Nanobody replacements against a phenylalanine-tRNA ligase domain

The target is the FDX-ACB domain of the phenylalanine-tRNA ligase beta subunit from Buchnera aphidicola subsp. Baizongia pistaciae: SLYPRCSRDISIIVNDSIAADEILKVSKNVFLDKIVEVKLFDVFYGKNVGLNKKSLSLRFIFGSSKRTLSEEIISNCLNECIRILQEKFNAILR

The binder is a nanobody that starts as: EVQLVESGGGLVQAGGSLRLSCVASGITIGGNLLAWYRQPPGNERDWVATIFRTLKIYADSVKGRFTVSRDNAKNTLYLQMNSLEPEDTATYYCWDEDTEIWGQGTLVTVSS

In silico complex, binder last:
Amino acid sequence: SLYPRCSRDISIIVNDSIAADEILKVSKNVFLDKIVEVKLFDVFYGKNVGLNKKSLSLRFIFGSSKRTLSEEIISNCLNECIRILQEKFNAILR
Amino acid sequence: EVQLVESGGGLVQAGGSLRLSCVASGITIGGNLLAWYRQPPGNERDWVATIFRTLKIYADSVKGRFTVSRDNAKNTLYLQMNSLEPEDTATYYCWDEDTEIWGQGTLVTVSS
Repeated sequence: SLYPRCSRDISIIVNDSIAADEILKVSKNVFLDKIVEVKLFDVFYGKNVGLNKKSLSLRFIFGSSKRTLSEEIISNCLNECIRILQEKFNAILR
Repeated sequence: EVQLVESGGGLVQAGGSLRLSCVASGITIGGNLLAWYRQPPGNERDWVATIFRTLKIYADSVKGRFTVSRDNAKNTLYLQMNSLEPEDTATYYCWDEDTEIWGQGTLVTVSS
């Protein structure tokens, strides 16, 4: 694409039983026209995360083949994706 | 065979309303993550609205004008489109996240 891409990182806490690949699939697919890729770049376990839970660090790469996405559009898209992850996977945003 | 079939498109004047339907077969839509997309002539598909369980989210361009809903008894996803504008002209598609299946589309033309 000739249009700039932009990234945003979030960390979520989910139950350890939830496959990270399922979270990546849903995250990427919510906005097929605006999210180019979602990468898992860190996984953390420990007392601070909680028993039977894990922390996943996700990098969202935003882009469009038609235009540069504005900061407002990217923020709204990310926020709505977070709401879906919270509802579908009981994710807790860190 | 899993299928999604859109209907309810047509020609409408600006300011008018249309209700689109997407009937699913081969799956039970239940609380699935379902979405409406649209493809304006000569452009790529753009996201319109998503429903998941009771959560409903909308593209900024349609907020306040469009409402997504579903009827589980009829296994049908709906898009109520009010205050239509010429820029809403597009082929509208429904999409199911779980199966990643698209419907065939229904054409909406909004004249000024």

The target site includes helical residues K25, V26, N29, V30, E80, R83, I84, E87 and K88, and loop residues F31 to K34 and R67. Numbering runs sequentially along each chain, without an antibody scheme. All structures and effects come from computed predictions, not measurements. Each mutant is made from, and compared with, the best design so far, called the parent sequence.

What do R53N and L55S do together in the binder's CDR2? Predicted affinity rises sharply, and this mutant becomes the parent sequence. R53 hydrogen-bonded to the backbone of target E87, and N53 also bonds to that residue. L55 lay against target R83 and I84, whereas S55 hydrogen-bonds to E80. Small polar side chains seem to suit these acidic neighbors, though neither replacement can be credited alone.

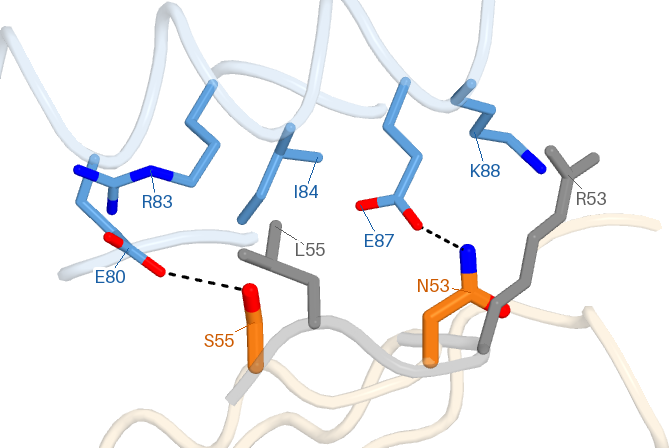
R53N and L55S beside target E80, R83, I84, E87 and K88, with old side chains gray, new ones orange and target residues blue. These views use one predicted model apiece and draw its polar contacts as dashes; the discussion ignores those that don't recur across predictions.

How does E97Y in CDR3 fare? It is expected to be a weaker binder. Although close to the target's acidic E22, E97 formed salt bridges with K25 and K88 and touched V26. Y97 rests only on N29, while binder W95 loses its contact there. A neutral ring probably cannot make up for the lost charge pairing.

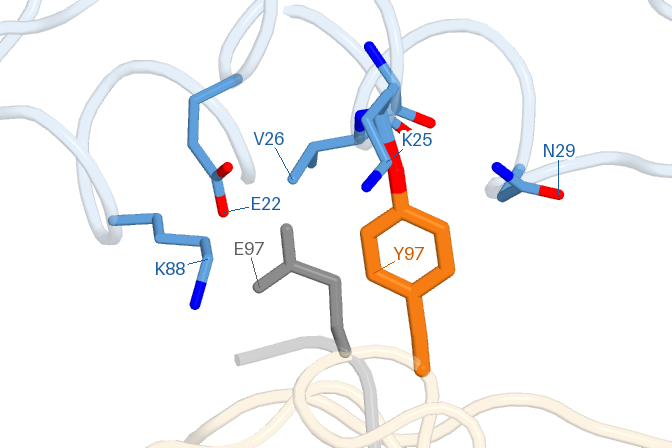
E97Y with target E22, K25, V26, N29 and K88.

What follows from F52I in CDR2? Predicted affinity falls steeply. F52 lay across target I84, E87 and K88, whereas I52 touches V26 and K88. Binder S55 also loses its bond to E80. A branched side chain apparently covers this helix less well than a flat ring.

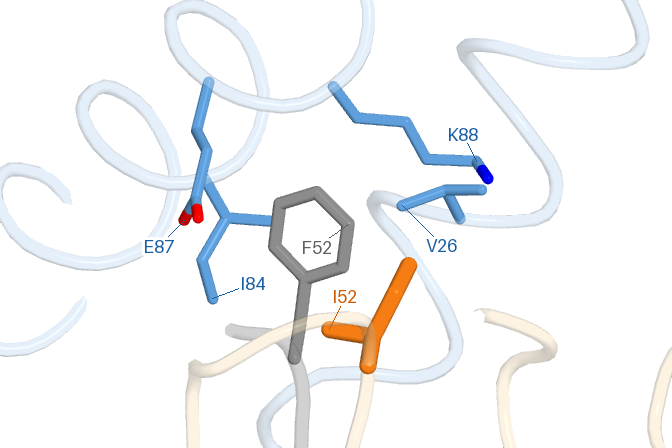
F52I with target V26, I84, E87 and K88.

What if F52E is combined with E97Y? The mutant is expected to be a much weaker binder. The model cannot place it reliably, so its contacts are unknown. E97Y was already unfavorable alone, and F52E may add to the cost by putting a negative charge where the ring met target I84 and E87.

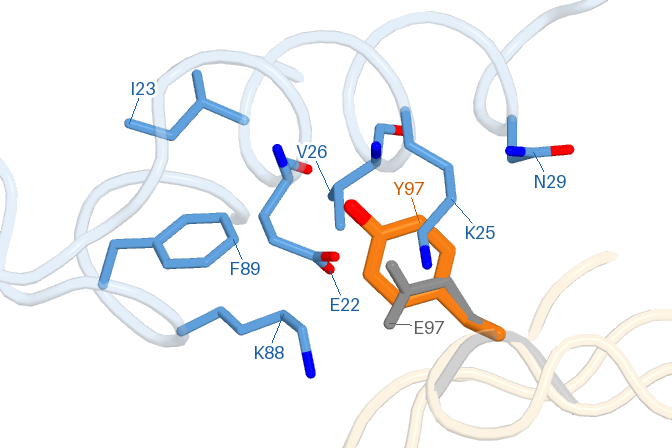
E97Y laid onto the parent's pose, near target K25, V26, N29 and K88.

What is the effect of I57V in CDR2? Predicted affinity drops a long way. V57 keeps the isoleucine's contacts with target F31 and E80 and adds V30, but binder S55 no longer bonds to E80. Removing one carbon may shift the loop, though the contacts hardly explain so large a change.

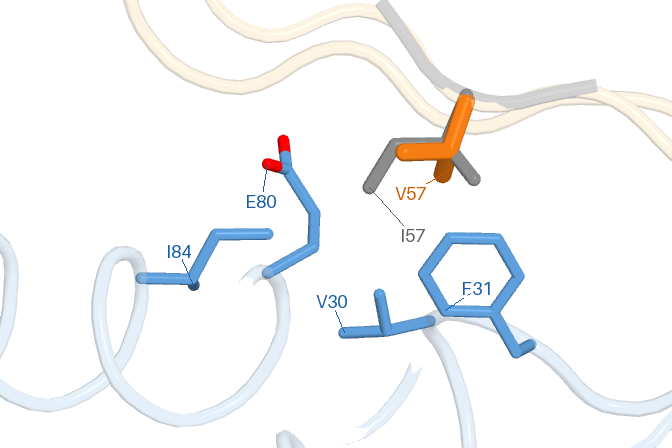
I57V with target V30, F31, E80 and I84.

How do L33W in CDR1 and N53H in CDR2 work out? A far weaker binder is expected, and no dependable complex emerges. L33 only grazed target V26 and I84, while N53 hydrogen-bonded to E87. Tryptophan may be too bulky, or histidine may miss that bond; the pair does not tell us which.

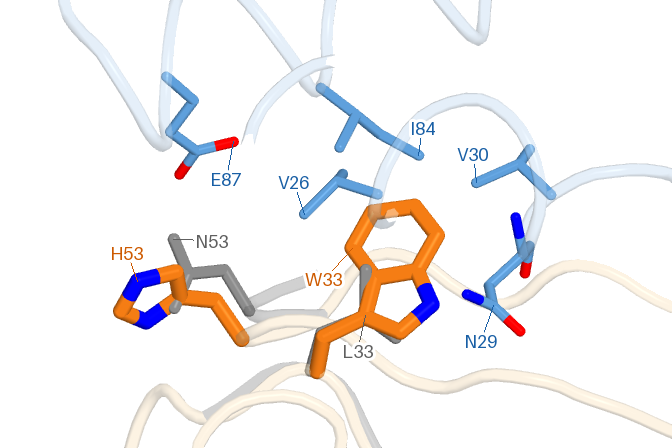
L33W and N53H laid onto the parent's pose, near target V26, N29, I84 and E87.

What happens with F52L and E97N? Predicted affinity falls. L52 meets the same target residues as the ring did, I84, E87 and K88. N97 merely brushes K25 and V26, without the glutamate's salt bridges, and binder S55 switches its hydrogen bond from E80 to E87. Either replacement could contribute.

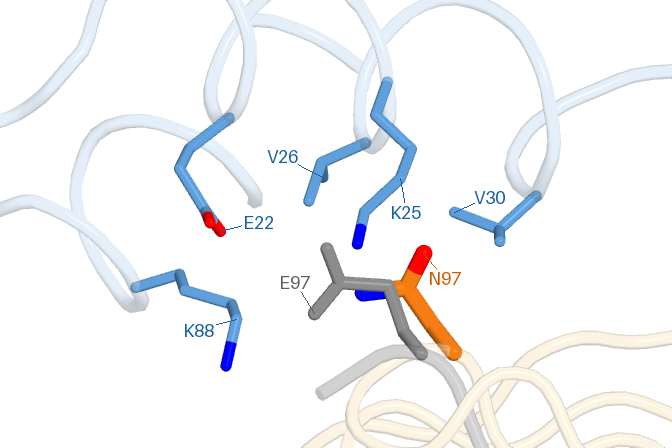
E97N with target E22, K25, V26 and K88.

And F52L with N53D? This mutant is expected to bind far more weakly. L52 again keeps the ring's partners, but D53 sets a negative charge beside target E87, where asparagine made a hydrogen bond. The bond from binder S55 to E80 also goes. Repulsion is plausible, but its share cannot be separated here.

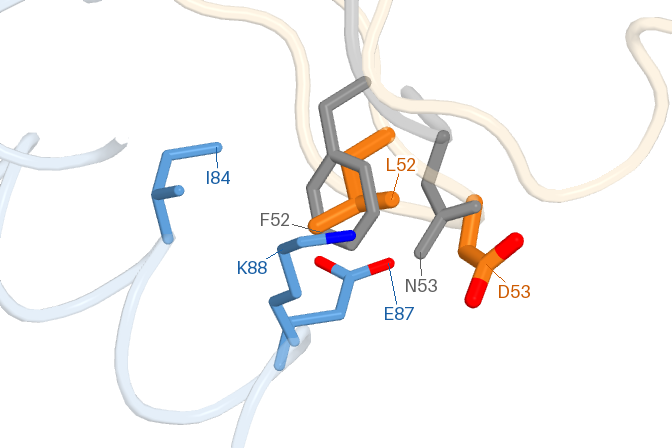
F52L and N53D with target I84, E87 and K88.

What comes of pairing F52D with I57F? Predicted affinity falls heavily, leaving no trustworthy structure. Aspartate puts a charge where F52 covered target I84 and E87, and phenylalanine adds bulk where I57 fitted against F31 and E80. Either might disrupt CDR2 packing.

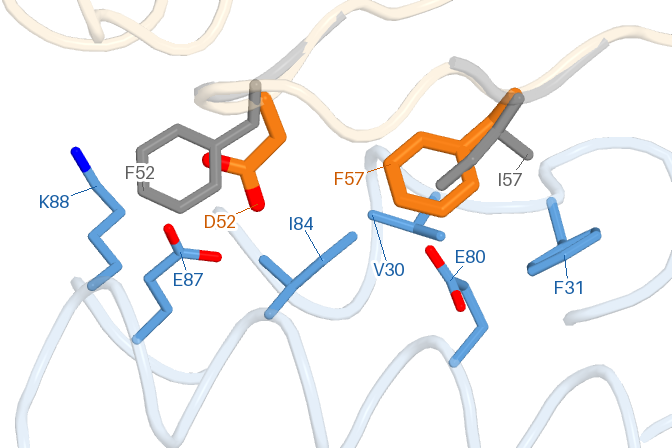
F52D and I57F laid onto the parent's pose, near target F31, E80, I84, E87 and K88.

How does the binder respond to A59Y in CDR2 plus E97D? It is expected to be much weaker, with its position on the target unresolved. A59 only skimmed target D33, so tyrosine may crowd that loop. Aspartate keeps the charge of E97 but may be too short for the same contacts with K25 and K88.

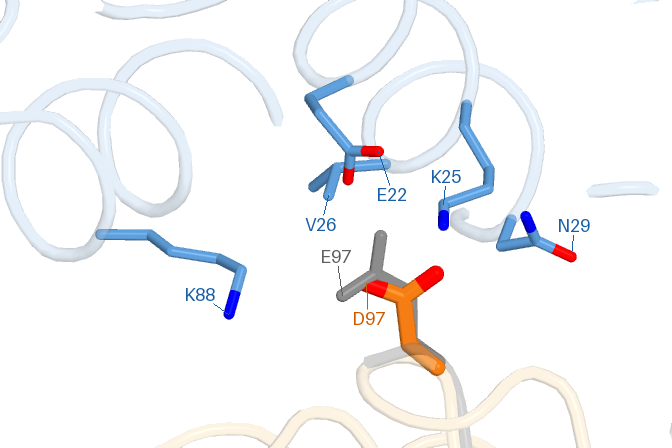
E97D laid onto the parent's pose, near target K25, V26, N29 and K88.

What does N53Y do on its own? Predicted affinity drops sharply. No reliable complex is available to inspect, but the compact amide that bonded to target E87 is gone. Tyrosine can also donate a hydrogen bond, so its size or reach is the likelier problem.

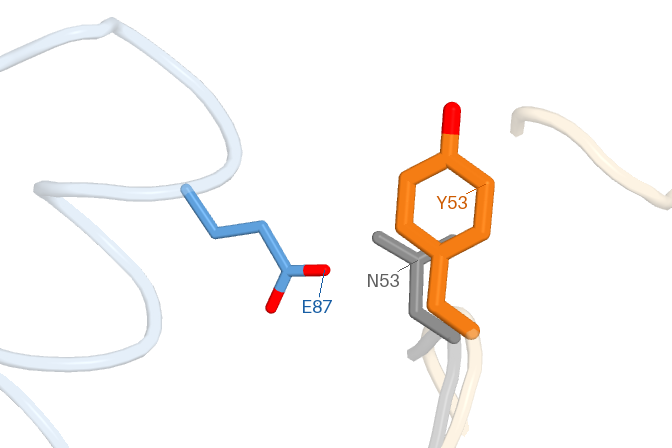
N53Y laid onto the parent's pose, near target E87.

What about F52L alone? A much weaker binder is expected. Leucine still touches target I84, E87 and K88, and binder Y37 and W47 gain backbone hydrogen bonds to N29 and V30, but S55 loses E80. The ring's shape seems to matter beyond which residues it touches. The large fall with F52L and N53D therefore need not come from D53, and the contacts do not explain why the pairing with E97N cost less.

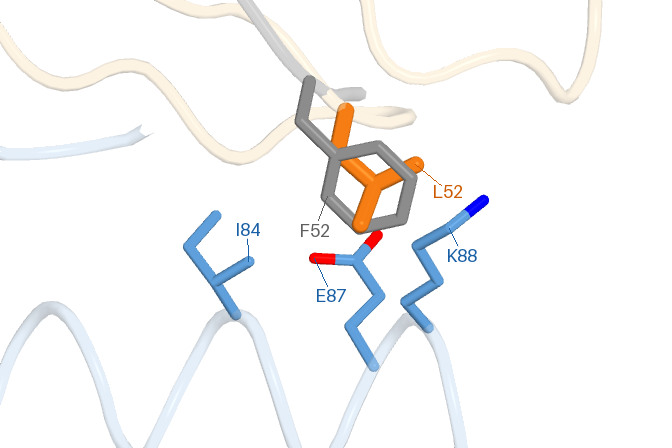
F52L with target I84, E87 and K88.

Where do L33Y and the CDR3 replacement D98S lead? Predicted affinity falls greatly, and the binder cannot be placed with confidence. Serine cannot form the salt bridge that D98 made with target K88, while tyrosine may crowd the spot where L33 lightly met V26 and I84. Their separate effects are unknown.

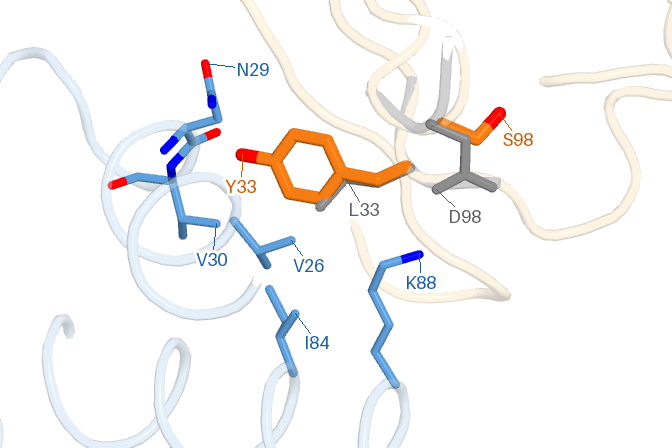
L33Y and D98S laid onto the parent's pose, near target V26, N29, I84 and K88.

What if N53D accompanies E97N? The mutant is expected to be a far weaker binder, with no credible arrangement on the target. Swapping amide and acid at these positions probably mismatches both: an acid would face target E87, and a neutral amide would replace the partner of K25 and K88.

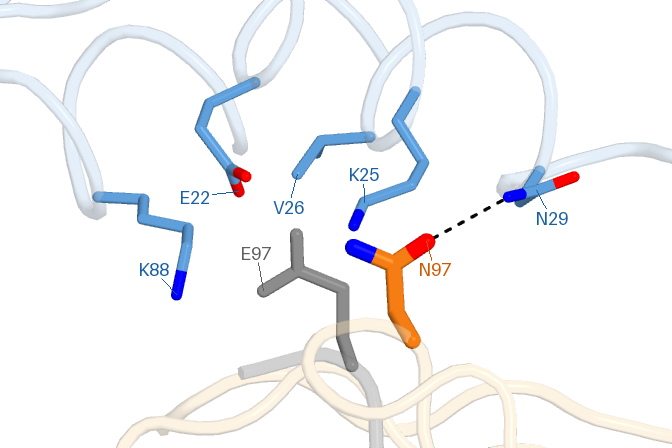
E97N with target E22, K25, V26, N29 and K88.

What is the result of A35L in CDR1? Predicted affinity rises substantially, and the mutant becomes the parent sequence. Alanine had no lasting target contact, whereas leucine reaches N29. Binder L33 now settles against V26 and N29, and S55 against I84. E97 loses its salt bridge to K88 but also leaves the like charge of E22. The longer side chain probably fills a gap and tightens the surrounding fit.

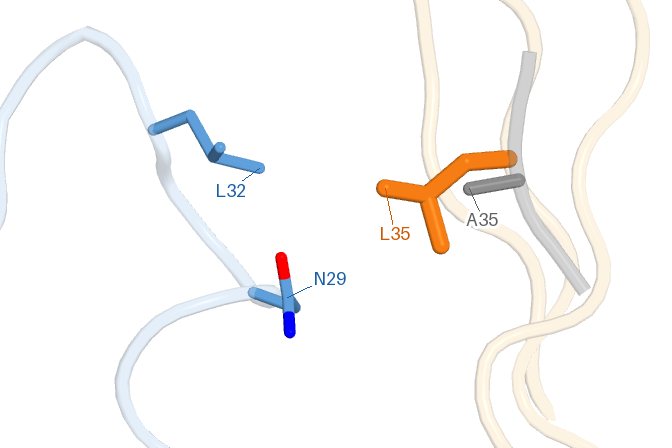
A35L with target N29 and L32.

How does S55T fare in this parent sequence? It is expected to be a much weaker binder. Threonine keeps the contact with target I84 but loses serine's hydrogen bond to E80, and binder E97 no longer packs against K25. The added methyl group may keep the hydroxyl from facing E80.

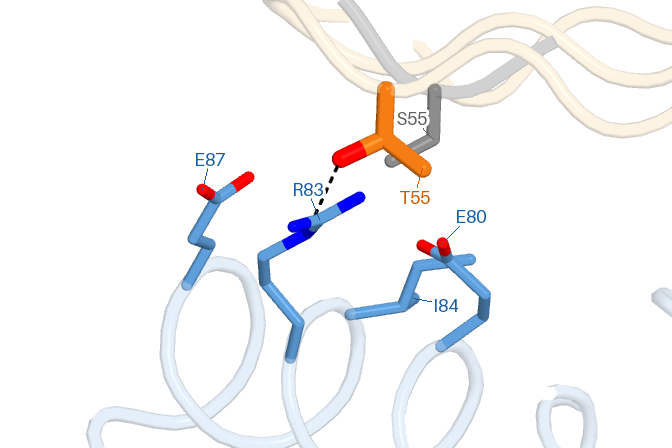
S55T with target E80, R83, I84 and E87.

What do N53R and the CDR3 replacement W95Y bring? Predicted affinity falls markedly. R53 bonds to the backbone of target E87, as in the starting design, while Y95 loses tryptophan's hold on N29. Binder L33 and T50 also lose N29, and S55 loses E80. Both regions appear to loosen, but neither replacement is isolated.

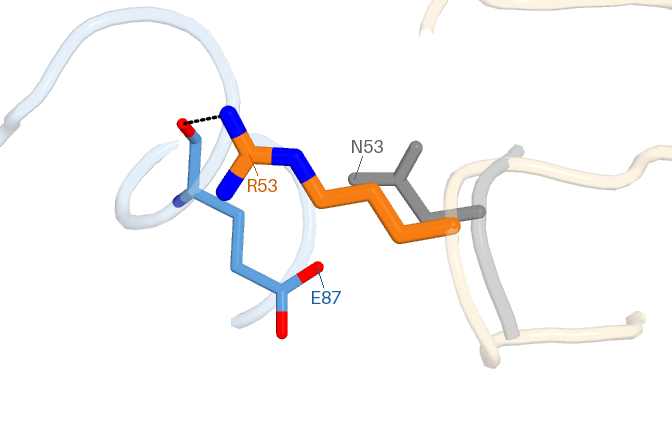
N53R with target E87.

The best design carries A35L, R53N and L55S, has a confidently modelled interface, and is expected to be a far stronger binder than the starting nanobody: EVQLVESGGGLVQAGGSLRLSCVASGITIGGNLLLWYRQPPGNERDWVATIFNTSKIYADSVKGRFTVSRDNAKNTLYLQMNSLEPEDTATYYCWDEDTEIWGQGTLVTVSS

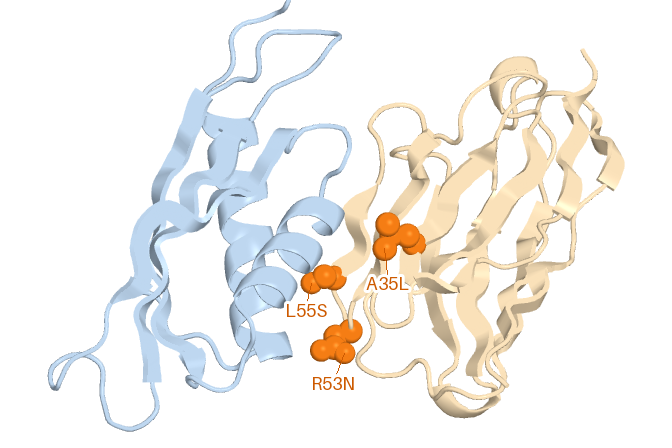
The whole final complex, with the target pale blue, the binder pale orange and side chains that differ from the start as orange spheres.

Along the target helix bearing E80, I84, E87 and K88, the predictions favor an aromatic ring at binder position 52, small neutral hydrogen-bonding side chains in N53 and S55, and isoleucine at 57 reaching toward F31. The bond from S55 to E80 disappears in many mutants predicted to be weaker, making it a useful sign of a well-seated CDR2.

Around target V26 and N29, the predictions favor leucine at binder position 35, alongside the retained L33 and W95. Acidic E97, D98 and E100 suit the region of target K25 and K88, although E97 needs no salt bridge in the best design. Framework W47 covers target F31 to D33 and D60 pairs with K34 and R67, but neither was varied.

The predictions argue against aliphatic side chains at 52, tyrosine at 53 or 97, threonine at 55 and valine at 57. Acids at 52 or 53 and aromatic rings at 33, 57 or 59 also look unpromising, though they appear only in paired replacements.